# Side-chain replacements in an antibody Fv modelled against F1RD40

The target, from UniProt entry F1RD40: FNISVQSGYEAISQELCVVTCLKDLTSVVDIKTSSRPAMIGSLTDGSTETFWESGDEDKNKTKSITISCVKGINASYVSVHVDNSRDIGNKVTSMIFLCGKAVEDLCRIKQIDLDSRHMGWVTSELPGGDHHVIKIELKGPENTLRVRQVKVLGWKEGESIKIAGQISASVAQQKNCEA

The starting Fv: VH: QVQLVQSGAEVKKPGASVKVSCKASGYTFTDYDINWVRQATGQGLEWMGWMSPYSGDTYYAQKFQGRVTMTRNTSISTAYMELSSLRSEDTAVYYCAREGWDYNYFDYWGQGTTVTVSS VL: QSVLTQPPSVSAAPGQKVTISCSGSSSNIGDNYVSWYQQLPGTAPKLLIYDNNKRPSGIPDRFSGSKSGTSATLGITGLQTGDEADYYCGTWDSSLSGGYVFGGGTKLTVL

Predicted starting complex, target first:
């Protein structure tokens, strides 16, 4: 009987567990806000004490955060931190997550509604495949709104092991953006 | 081939009104705002306001508030700008411009419509 | 007086580089995205740069944009005689009730 054959199967399973930790790719993606680009640094500085606040450059249009990935960057999750308990006049009560190959060809993935006291992260899994653009449309009851952090989790080609490909296959079963 | 084709030159007397048309083609008209910009001879560009073809909502520069009306007819993909109570200083070339998908930049412009206000 | 200040003219020889500045305030260039437009003689303006430094499709990479504080800069390298035109910066101005503003324009002469 070959104990190393059974140990090899268990080691492969433990490799899958080790690689389930996605990497933070936020520093290698391009982030655009619908207004106040000077405050984008508050979204990526790792602090929930700073914020991006939407500005009147948005006019009467949808307020949003757009994330663009260069070739070789594979986003699996996007997370957005809001604090409606502190941001009383700038609440976010709805988020719509979209993805696609270009801003004019986005498909809606998910809508998440938040209560007026929500504090914390809001996360959307992204479908697998070759998407380059993620957009988060933000709505709230006031003229302006605040977001305190954005994170992009995923893998970079050449740095990730096979488990990231398995995550992509799992997401591809939800294929609404890739069809 | 995004294209904005404007109506022809106009000569008007002071106190009259002018209505300039801007016919869009090569894209979904209701997906992009239309802005109006004018330019007097030898002068710079002056923004007049924007209009949403989707909702009909408008926003006018303060200088033109009360004299300008921006409208559209979505069935023929056409935007309109009407300027009333014309003065000689309203003599200019009037442009329509499509606002880009990501807002607040003008990616396609009409050829311009010359409006001359003289007595 | 334009809200955004540009030099009235600049000149350079073919093949050279030129920069065109656009100075504003925190309520316009400081807070908002900057665009650049080229207007060839007798024609409508044409978008060169949007979102501070992005080029639309069809604009060669010898055109570049940048922004620092309340100032923006258009860079043009490898000057050609066909670049002779007026150049305008533009941005949203959040002061008062809000509105779009253009710089006064810069006439580029290629000698």
């Amino acid at each position: 009987f070959n104990i190393s054959v059974q140990s090899g199967y268990e080691a492969i399973s433990q490799e899958l567990c080790v690689v389930t930790c996605l990497k933070d790719l936020t520093s290698v993606v391009d982030i655009k806000t619908s207004s106040r680009p000077a405050m984008i640094g508050s979204l990526t500085d790792g602090s929930t004490e700073t914020f991006w606040e939407s500005g009147d450059e948005d006019k009467n249009k949808t307020k949003s955060i757009t994330i663009s990935c260069v070739k070789g960057i594979n986003a699996s999750y996007v997370s957005v931190h809001v604090d409606n308990s502190r941001d009383i006049g700038n609440k976010v009560t709805s988020m719509i997550f979209l993805c696609g190959k270009a801003v004019e060809d986005l498909c809606r993935i998910k809508q998440i509604d938040l209560d007026s006291r929500h504090m914390g992260w809001v996360t959307s899994e992204l479908p697998g495949g070759d998407h380059h653009v993620i957009k988060i449309e933000l709505k709230g009851p006031e003229n302006t709104l605040r977001v305190r952090q954005v994170k992009v989790l995923g893998w970079k080609e050449g740095e990730s092991i096979k488990i990231a490909g398995q995550i992509s296959a799992s997401v591809a079963q939800q294929k609404n953006c890739e069809a | 081939q995004v294209q904005l084709v404007q109506s022809g030159a106009e000569v008007k007397k002071p106190g009259a009104s002018v209505k300039v048309s801007c016919k869009a083609s090569g894209y979904t008209f209701t997906d992009y705002d239309i802005n109006w910009v004018r330019q007097a001879t030898g002068q710079g560009l002056e923004w007049m306001g924007w209009m949403s073809p989707y909702s009909g909502d408008t926003y006018y520069a303060q200088k033109f508030q009360g004299r300008v009306t921006m409208t559209r007819n979505t069935s023929i993909s056409t935007a309109y700008m009407e300027l009333s109570s014309l003065r000689s200083e309203d003599t200019a070339v009037y442009y329509c411009a499509r606002e880009g998908w990501d807002y607040n930049y003008f990616d396609y412009w009409g050829q311009g419509t010359t409006v001359t206000v003289s007595s | 007086q334009s809200v955004l200040t540009q030099p009235p003219s600049v000149s350079a020889a073919p093949g050279q580089k030129v920069t065109i500045s656009c100075s504003g305030s925190s309520s316009n260039i400081g807070d908002n995205y900057v665009s650049w437009y080229q207007q060839l003689p007798g024609t409508a303006p044409k978008l060169l740069i949007y979102d501070n430094n992005k080029r639309p499709s069809g604009i060669p990479d010898r055109f570049s944009g940048s922004k620092s504080g309340t100032s923006a800069t258009l860079g043009i390298t490898g000057l050609q005689t066909g670049d002779e035109a007026d150049y305008y910066c533009g941005t949203w101005d959040s002061s008062l009730s809000g509105g779009y503003v253009f710089g006064g324009g810069t006439k580029l002469t290629v000698l």

The site was largely polar, centred on a target stretch running from acidic Asp56 and Glu57 to Lys59, Asn60 and Lys61. Target Lys32, Pro37 and Val103 lay alongside. Numbering is sequential along each chain, and antibody residues are marked heavy or light. All structures and effects on binding were computed, not measured.

## Step 1: heavy S52N + light G98A + light G99H

Light Gly98 grazed target Asp56, while heavy Ser52 and light Gly99 had no lasting contact. The set was predicted to be very damaging, and the start remained the baseline. No reliable pose emerged. The light CDR3 may have lacked room for histidine, but that replacement was not isolated.

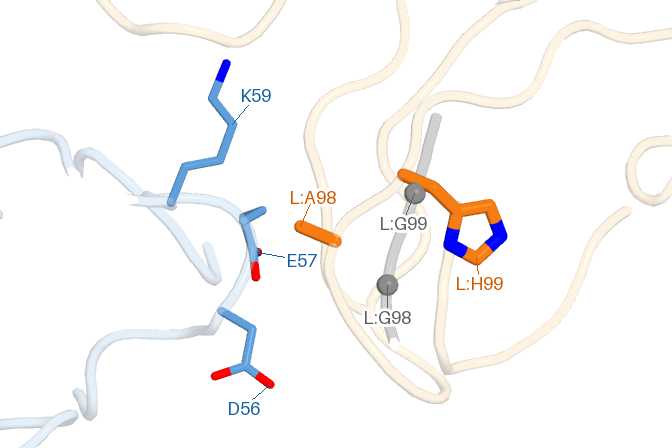
Light G98A + light G99H near target Asp56, Glu57 and Lys59, with old side chains gray, new ones orange and target residues blue. Here and below, any dashes link polar atoms that lie close in one sampled model; the text counts only contacts that most of the models share.

## Step 2: heavy S52N + heavy G100R + light G98A

Neither heavy Ser52 nor heavy Gly100 steadily touched the target, and light Gly98 only brushed its Asp56. This combination was expected to hurt and was dropped. Heavy Arg100 reached target Val103 and made a backbone hydrogen bond with target Lys61, but heavy Asp102 lost its salt bridge to target Lys32. Bulk in place of glycine may have rearranged the heavy CDR3.

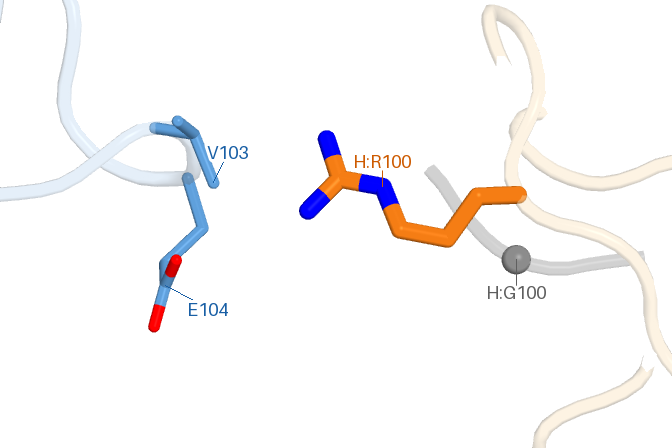
Heavy G100R beside target Val103 and Glu104.

## Step 3: heavy W101F + light Y33F + light W92Y

All three aromatics packed against the target and hydrogen-bonded to it: heavy Trp101 to its Val103 backbone, light Tyr33 to its Thr33 backbone, and light Trp92 to its Asp56. Replacing them was predicted to be severely damaging, so the baseline stood. The resulting pose was too uncertain to read. Altered ring shapes and hydrogen-bond donors probably mattered, though no single replacement could be blamed.

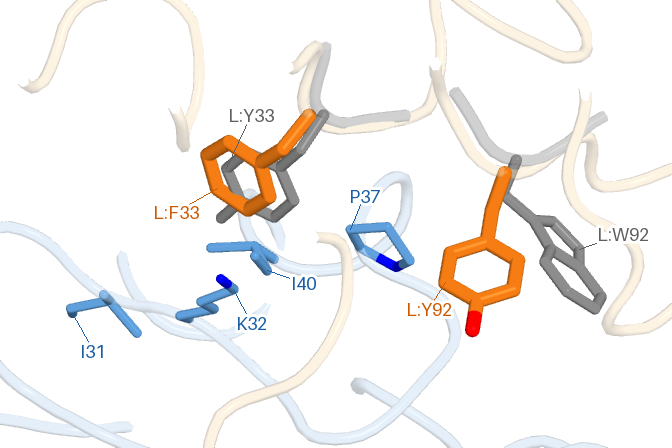
Light Y33F + light W92Y, with the old binder laid onto the new pose, near target Ile31, Lys32, Pro37 and Ile40.

## Step 4: heavy S52N + light N32K + light S35H + light G98A

Light Asn32 rested on target Glu57, light Gly98 grazed target Asp56, and neither serine had a steady contact. The set was expected to help and became the baseline. Light Lys32 formed salt bridges with target Asp56 and Glu57. It also approached the like-charged target Arg36, which now paired with light Asp31. This charge matching was the likeliest reason, although all four replacements came together.

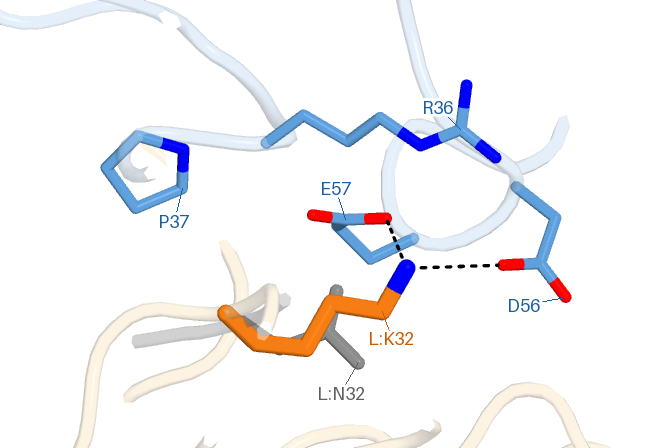
Light N32K among target Arg36, Pro37, Asp56 and Glu57.

## Step 5: heavy Y105F + light K32N + light H35S

Heavy Tyr105 skimmed target Lys32, light Lys32 bridged the target's acidic pair, and light His35 had no stable contact. The change was predicted to be damaging and was discarded. Heavy Phe105 kept its marginal contact, but light Asn32 merely packed on target Glu57, and light Asp31 lost its bridge to target Arg36. The missing salt bridges probably contributed.

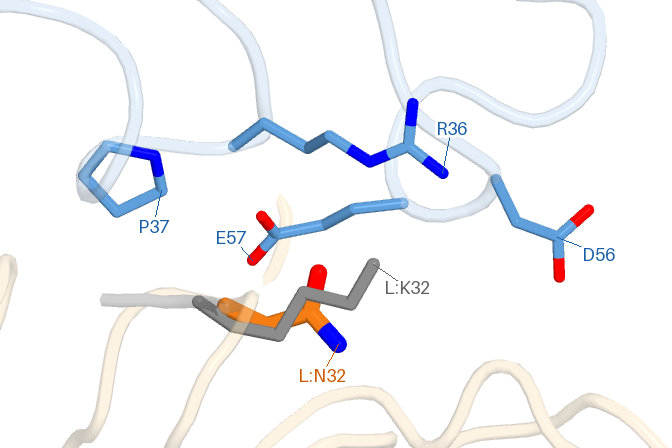
Light K32N near target Arg36, Asp56 and Glu57.

## Step 6: heavy W101L

Heavy Trp101 lay against target Val103 and hydrogen-bonded to its backbone. Leucine was predicted to be tolerated, without displacing the baseline. It packed against target Val103 and Glu104, suggesting that a smaller hydrophobic group could stand in for the indole.

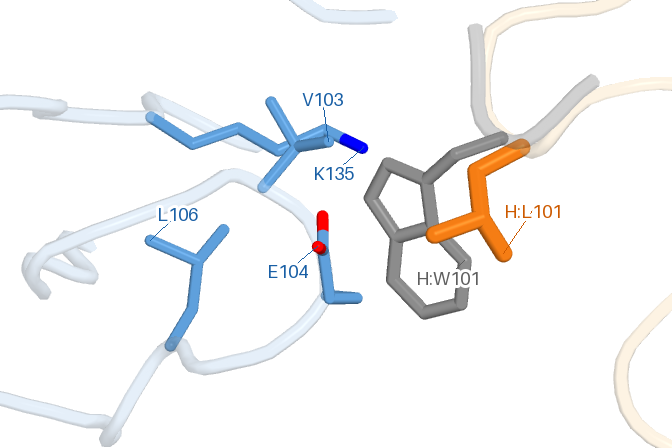
Heavy W101L beside target Val103, Glu104, Leu106 and Lys135.

## Step 7: heavy Y105H + light K32N + light H35S

In the baseline, heavy Tyr105 just reached target Lys32, light Lys32 paired with target Asp56 and Glu57, and light His35 made no steady contact. These replacements were expected to hurt badly and were not kept. The light CDR1 salt bridges vanished again, heavy His105 held no contact, and heavy Asp33 lost its bridge to target Lys59. Only heavy position 105 differed from step 5, so histidine perhaps supported the loop less well than phenylalanine.

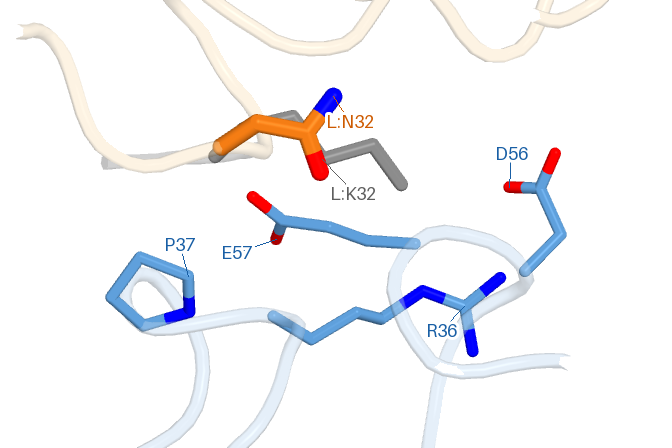
Light K32N with target Arg36, Pro37, Asp56 and Glu57.

## Step 8: heavy N35H

Heavy Asn35 had no lasting target contact. Its replacement was predicted to be neutral, leaving the baseline unchanged. Histidine grazed target Lys59, and heavy Trp101 gained packing on target Thr66 and Lys135. Hydrogen bonds lost by heavy Trp101 and light Trp92 may have offset that gain.

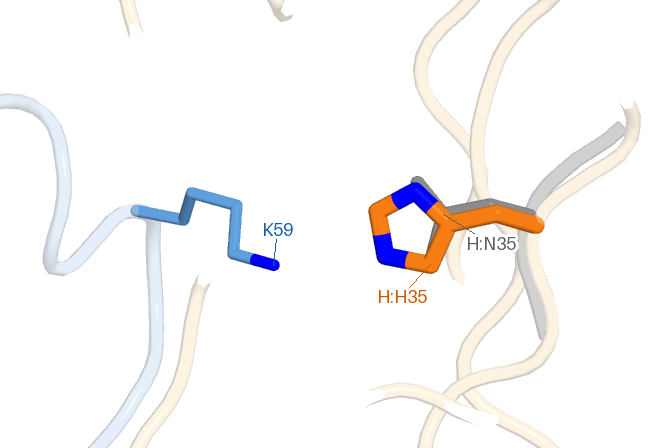
Heavy N35H near target Lys59.

## Step 9: heavy W101L + heavy N104P + light Y100V

Heavy Trp101 held target Val103, heavy Asn104 brushed target Ser34, Glu57 and Lys59, and light Tyr100 had no steady contact. The trio was predicted to be advantageous and was carried forward. Heavy Leu101 rested on target Glu104. Heavy Pro104 only grazed target Glu57, but heavy Tyr103 left target Lys61 and Thr62 to pack against and hydrogen-bond with that glutamate. Since leucine alone had been neutral, proline or valine may have helped reshape the loop.

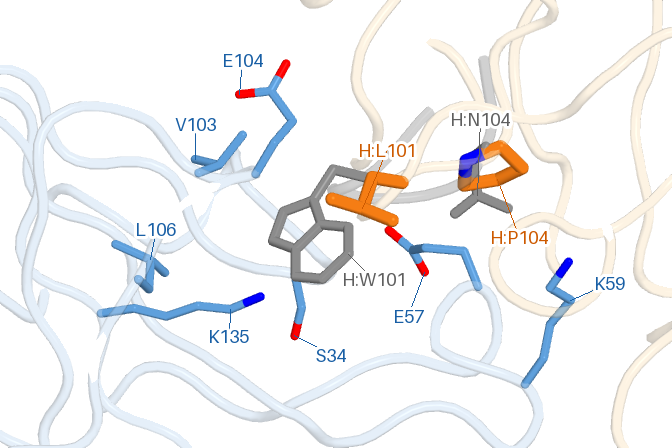
Heavy W101L + heavy N104P near target Ser34, Glu57, Lys59, Val103 and Glu104.

## Step 10: heavy N35H + heavy L101F + light G90A

Of these residues, only heavy Leu101 steadily touched the target, at its Glu104. The set was expected to help slightly and became the baseline. Heavy Phe101 settled against target Thr66, Val103, Leu106 and Lys135, with a backbone hydrogen bond to target Lys32. Heavy Asp102 traded its bridge to target Lys32 for a hydrogen bond to target Ser64. The ring's broader packing plausibly contributed, though it was not tested alone.

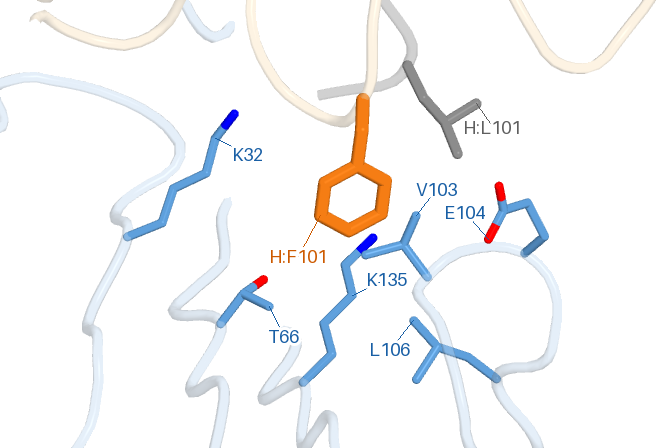
Heavy L101F among target Lys32, Thr66, Val103, Leu106 and Lys135.

## Step 11: light W92Q

Light Trp92 lay across target Asp56, Glu57 and Lys59 and hydrogen-bonded to the aspartate. Glutamine was predicted to be highly damaging and was rejected. It scarcely reached target Glu57 and Lys59, while heavy Asp33 and Trp50 also lost contacts. The broad indole probably seated this target stretch in a way that a flexible amide could not.

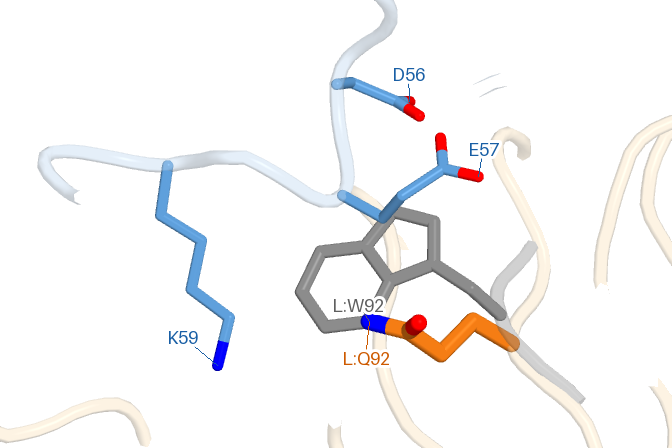
Light W92Q against target Asp56, Glu57 and Lys59.

## Step 12: heavy D31S + light A90G + light V100I

Heavy Asp31, light Ala90 and light Val100 all lacked steady target contacts. Their replacement was expected to make little difference, and the baseline held. The new residues made none either, which probably explained the tolerance.

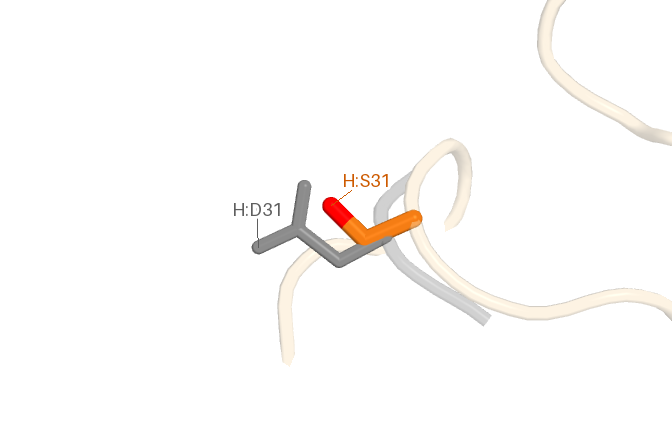
Heavy D31S, with no target residue close enough to draw.

## Step 13: heavy D31S

Heavy Asp31, which had no regular target partner, was next replaced alone. Serine was predicted to be tolerated but was not adopted. It found no partner either, suggesting that this charge was dispensable.

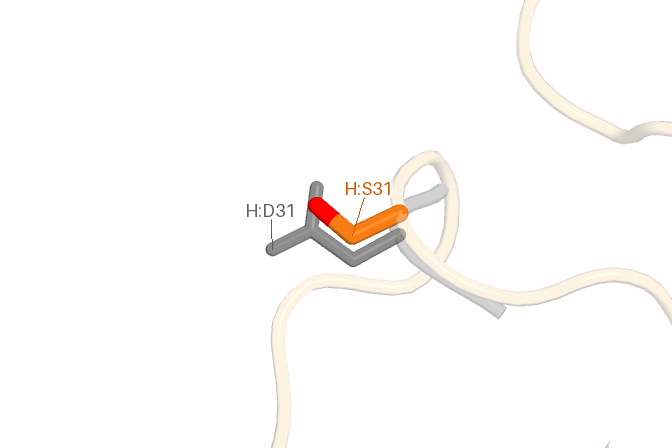
Heavy D31S, with no target residue in drawing range.

## Step 14: heavy D57Y

Heavy Asp57 hydrogen-bonded to target Asn60. Tyrosine was expected to hurt greatly, so aspartate stayed. The ring only brushed target Asn60, and heavy Phe101 lost its hydrogen bond to target Lys32 and its packing on target Thr66. Swapping a short acceptor for a bulky ring may have shifted the wider interface.

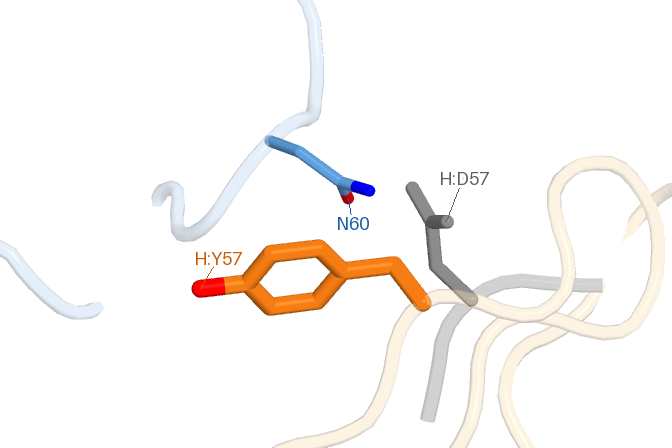
Heavy D57Y beside target Asn60.

## Step 15: heavy D31S + heavy F101L + light A90G

Heavy Phe101 covered target Thr66, Val103, Leu106 and Lys135, whereas heavy Asp31 and light Ala90 had no stable contacts. The combination was predicted to be damaging and was set aside. Heavy Leu101 retained only target Val103, and heavy Asp102 lost its bond to target Ser64. The other two replacements had been tolerated in step 12, making the lost ring the likely cause.

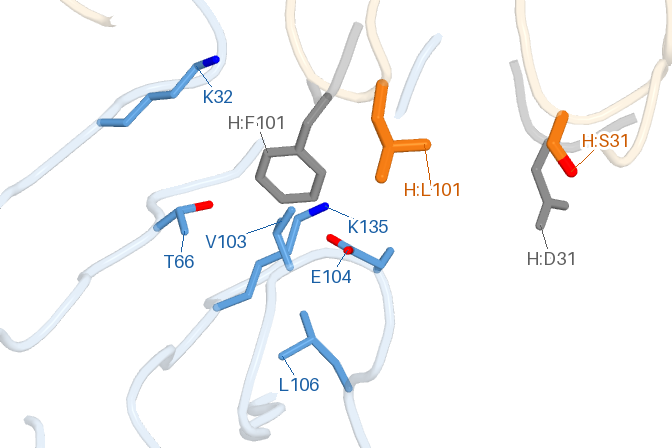
Heavy F101L + heavy D31S, with target Thr66, Val103, Leu106 and Lys135.

## The final design and what the target wants

The best design came from step 10 and was predicted to bind far better than the start. It carried heavy N35H + S52N + W101F + N104P and light N32K + S35H + G90A + G98A + Y100V.

Its sequence: VH: QVQLVQSGAEVKKPGASVKVSCKASGYTFTDYDIHWVRQATGQGLEWMGWMNPYSGDTYYAQKFQGRVTMTRNTSISTAYMELSSLRSEDTAVYYCAREGFDYPYFDYWGQGTTVTVSS VL: QSVLTQPPSVSAAPGQKVTISCSGSSSNIGDKYVHWYQQLPGTAPKLLIYDNNKRPSGIPDRFSGSKSGTSATLGITGLQTGDEADYYCATWDSSLSAGVVFGGGTKLTVL

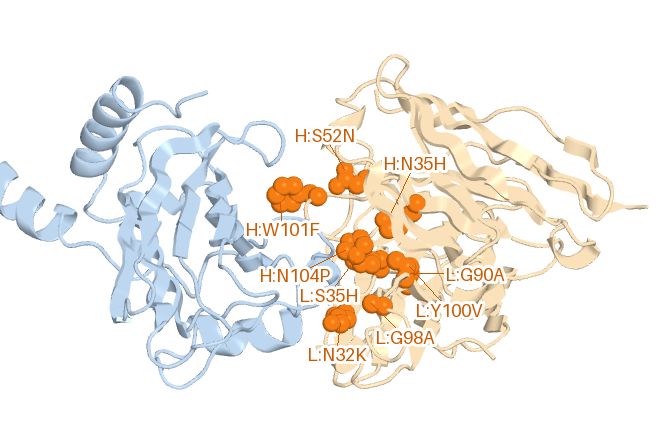
The final complex, with the target pale blue, the binder pale orange and side chains that differ from the start as orange spheres.

The predictions most clearly favored keeping light Trp92 across target Asp56, Glu57 and Lys59, and the short acceptor heavy Asp57 at target Asn60. Evidence from combined replacements favored lysine at light 32 facing the target's acidic pair, phenylalanine over leucine at heavy 101 against target Val103 and Leu106, and heavy Pro104 together with light Val100.

Acidic side chains met the target's basic ones in the final model, although these pairings were never tested directly. Heavy Asp33 and Glu99 paired with target Lys59 and Lys61, heavy Asp102 with target Lys135, light Asp31 with target Arg36, and light Asp51 with target Lys32.

The predictions argued against glutamine at light 92, tyrosine at heavy 57 and histidine at heavy 105. More tentatively, they disfavored bulky replacements for heavy Gly100 or light Gly99, and changing several interface aromatics at once.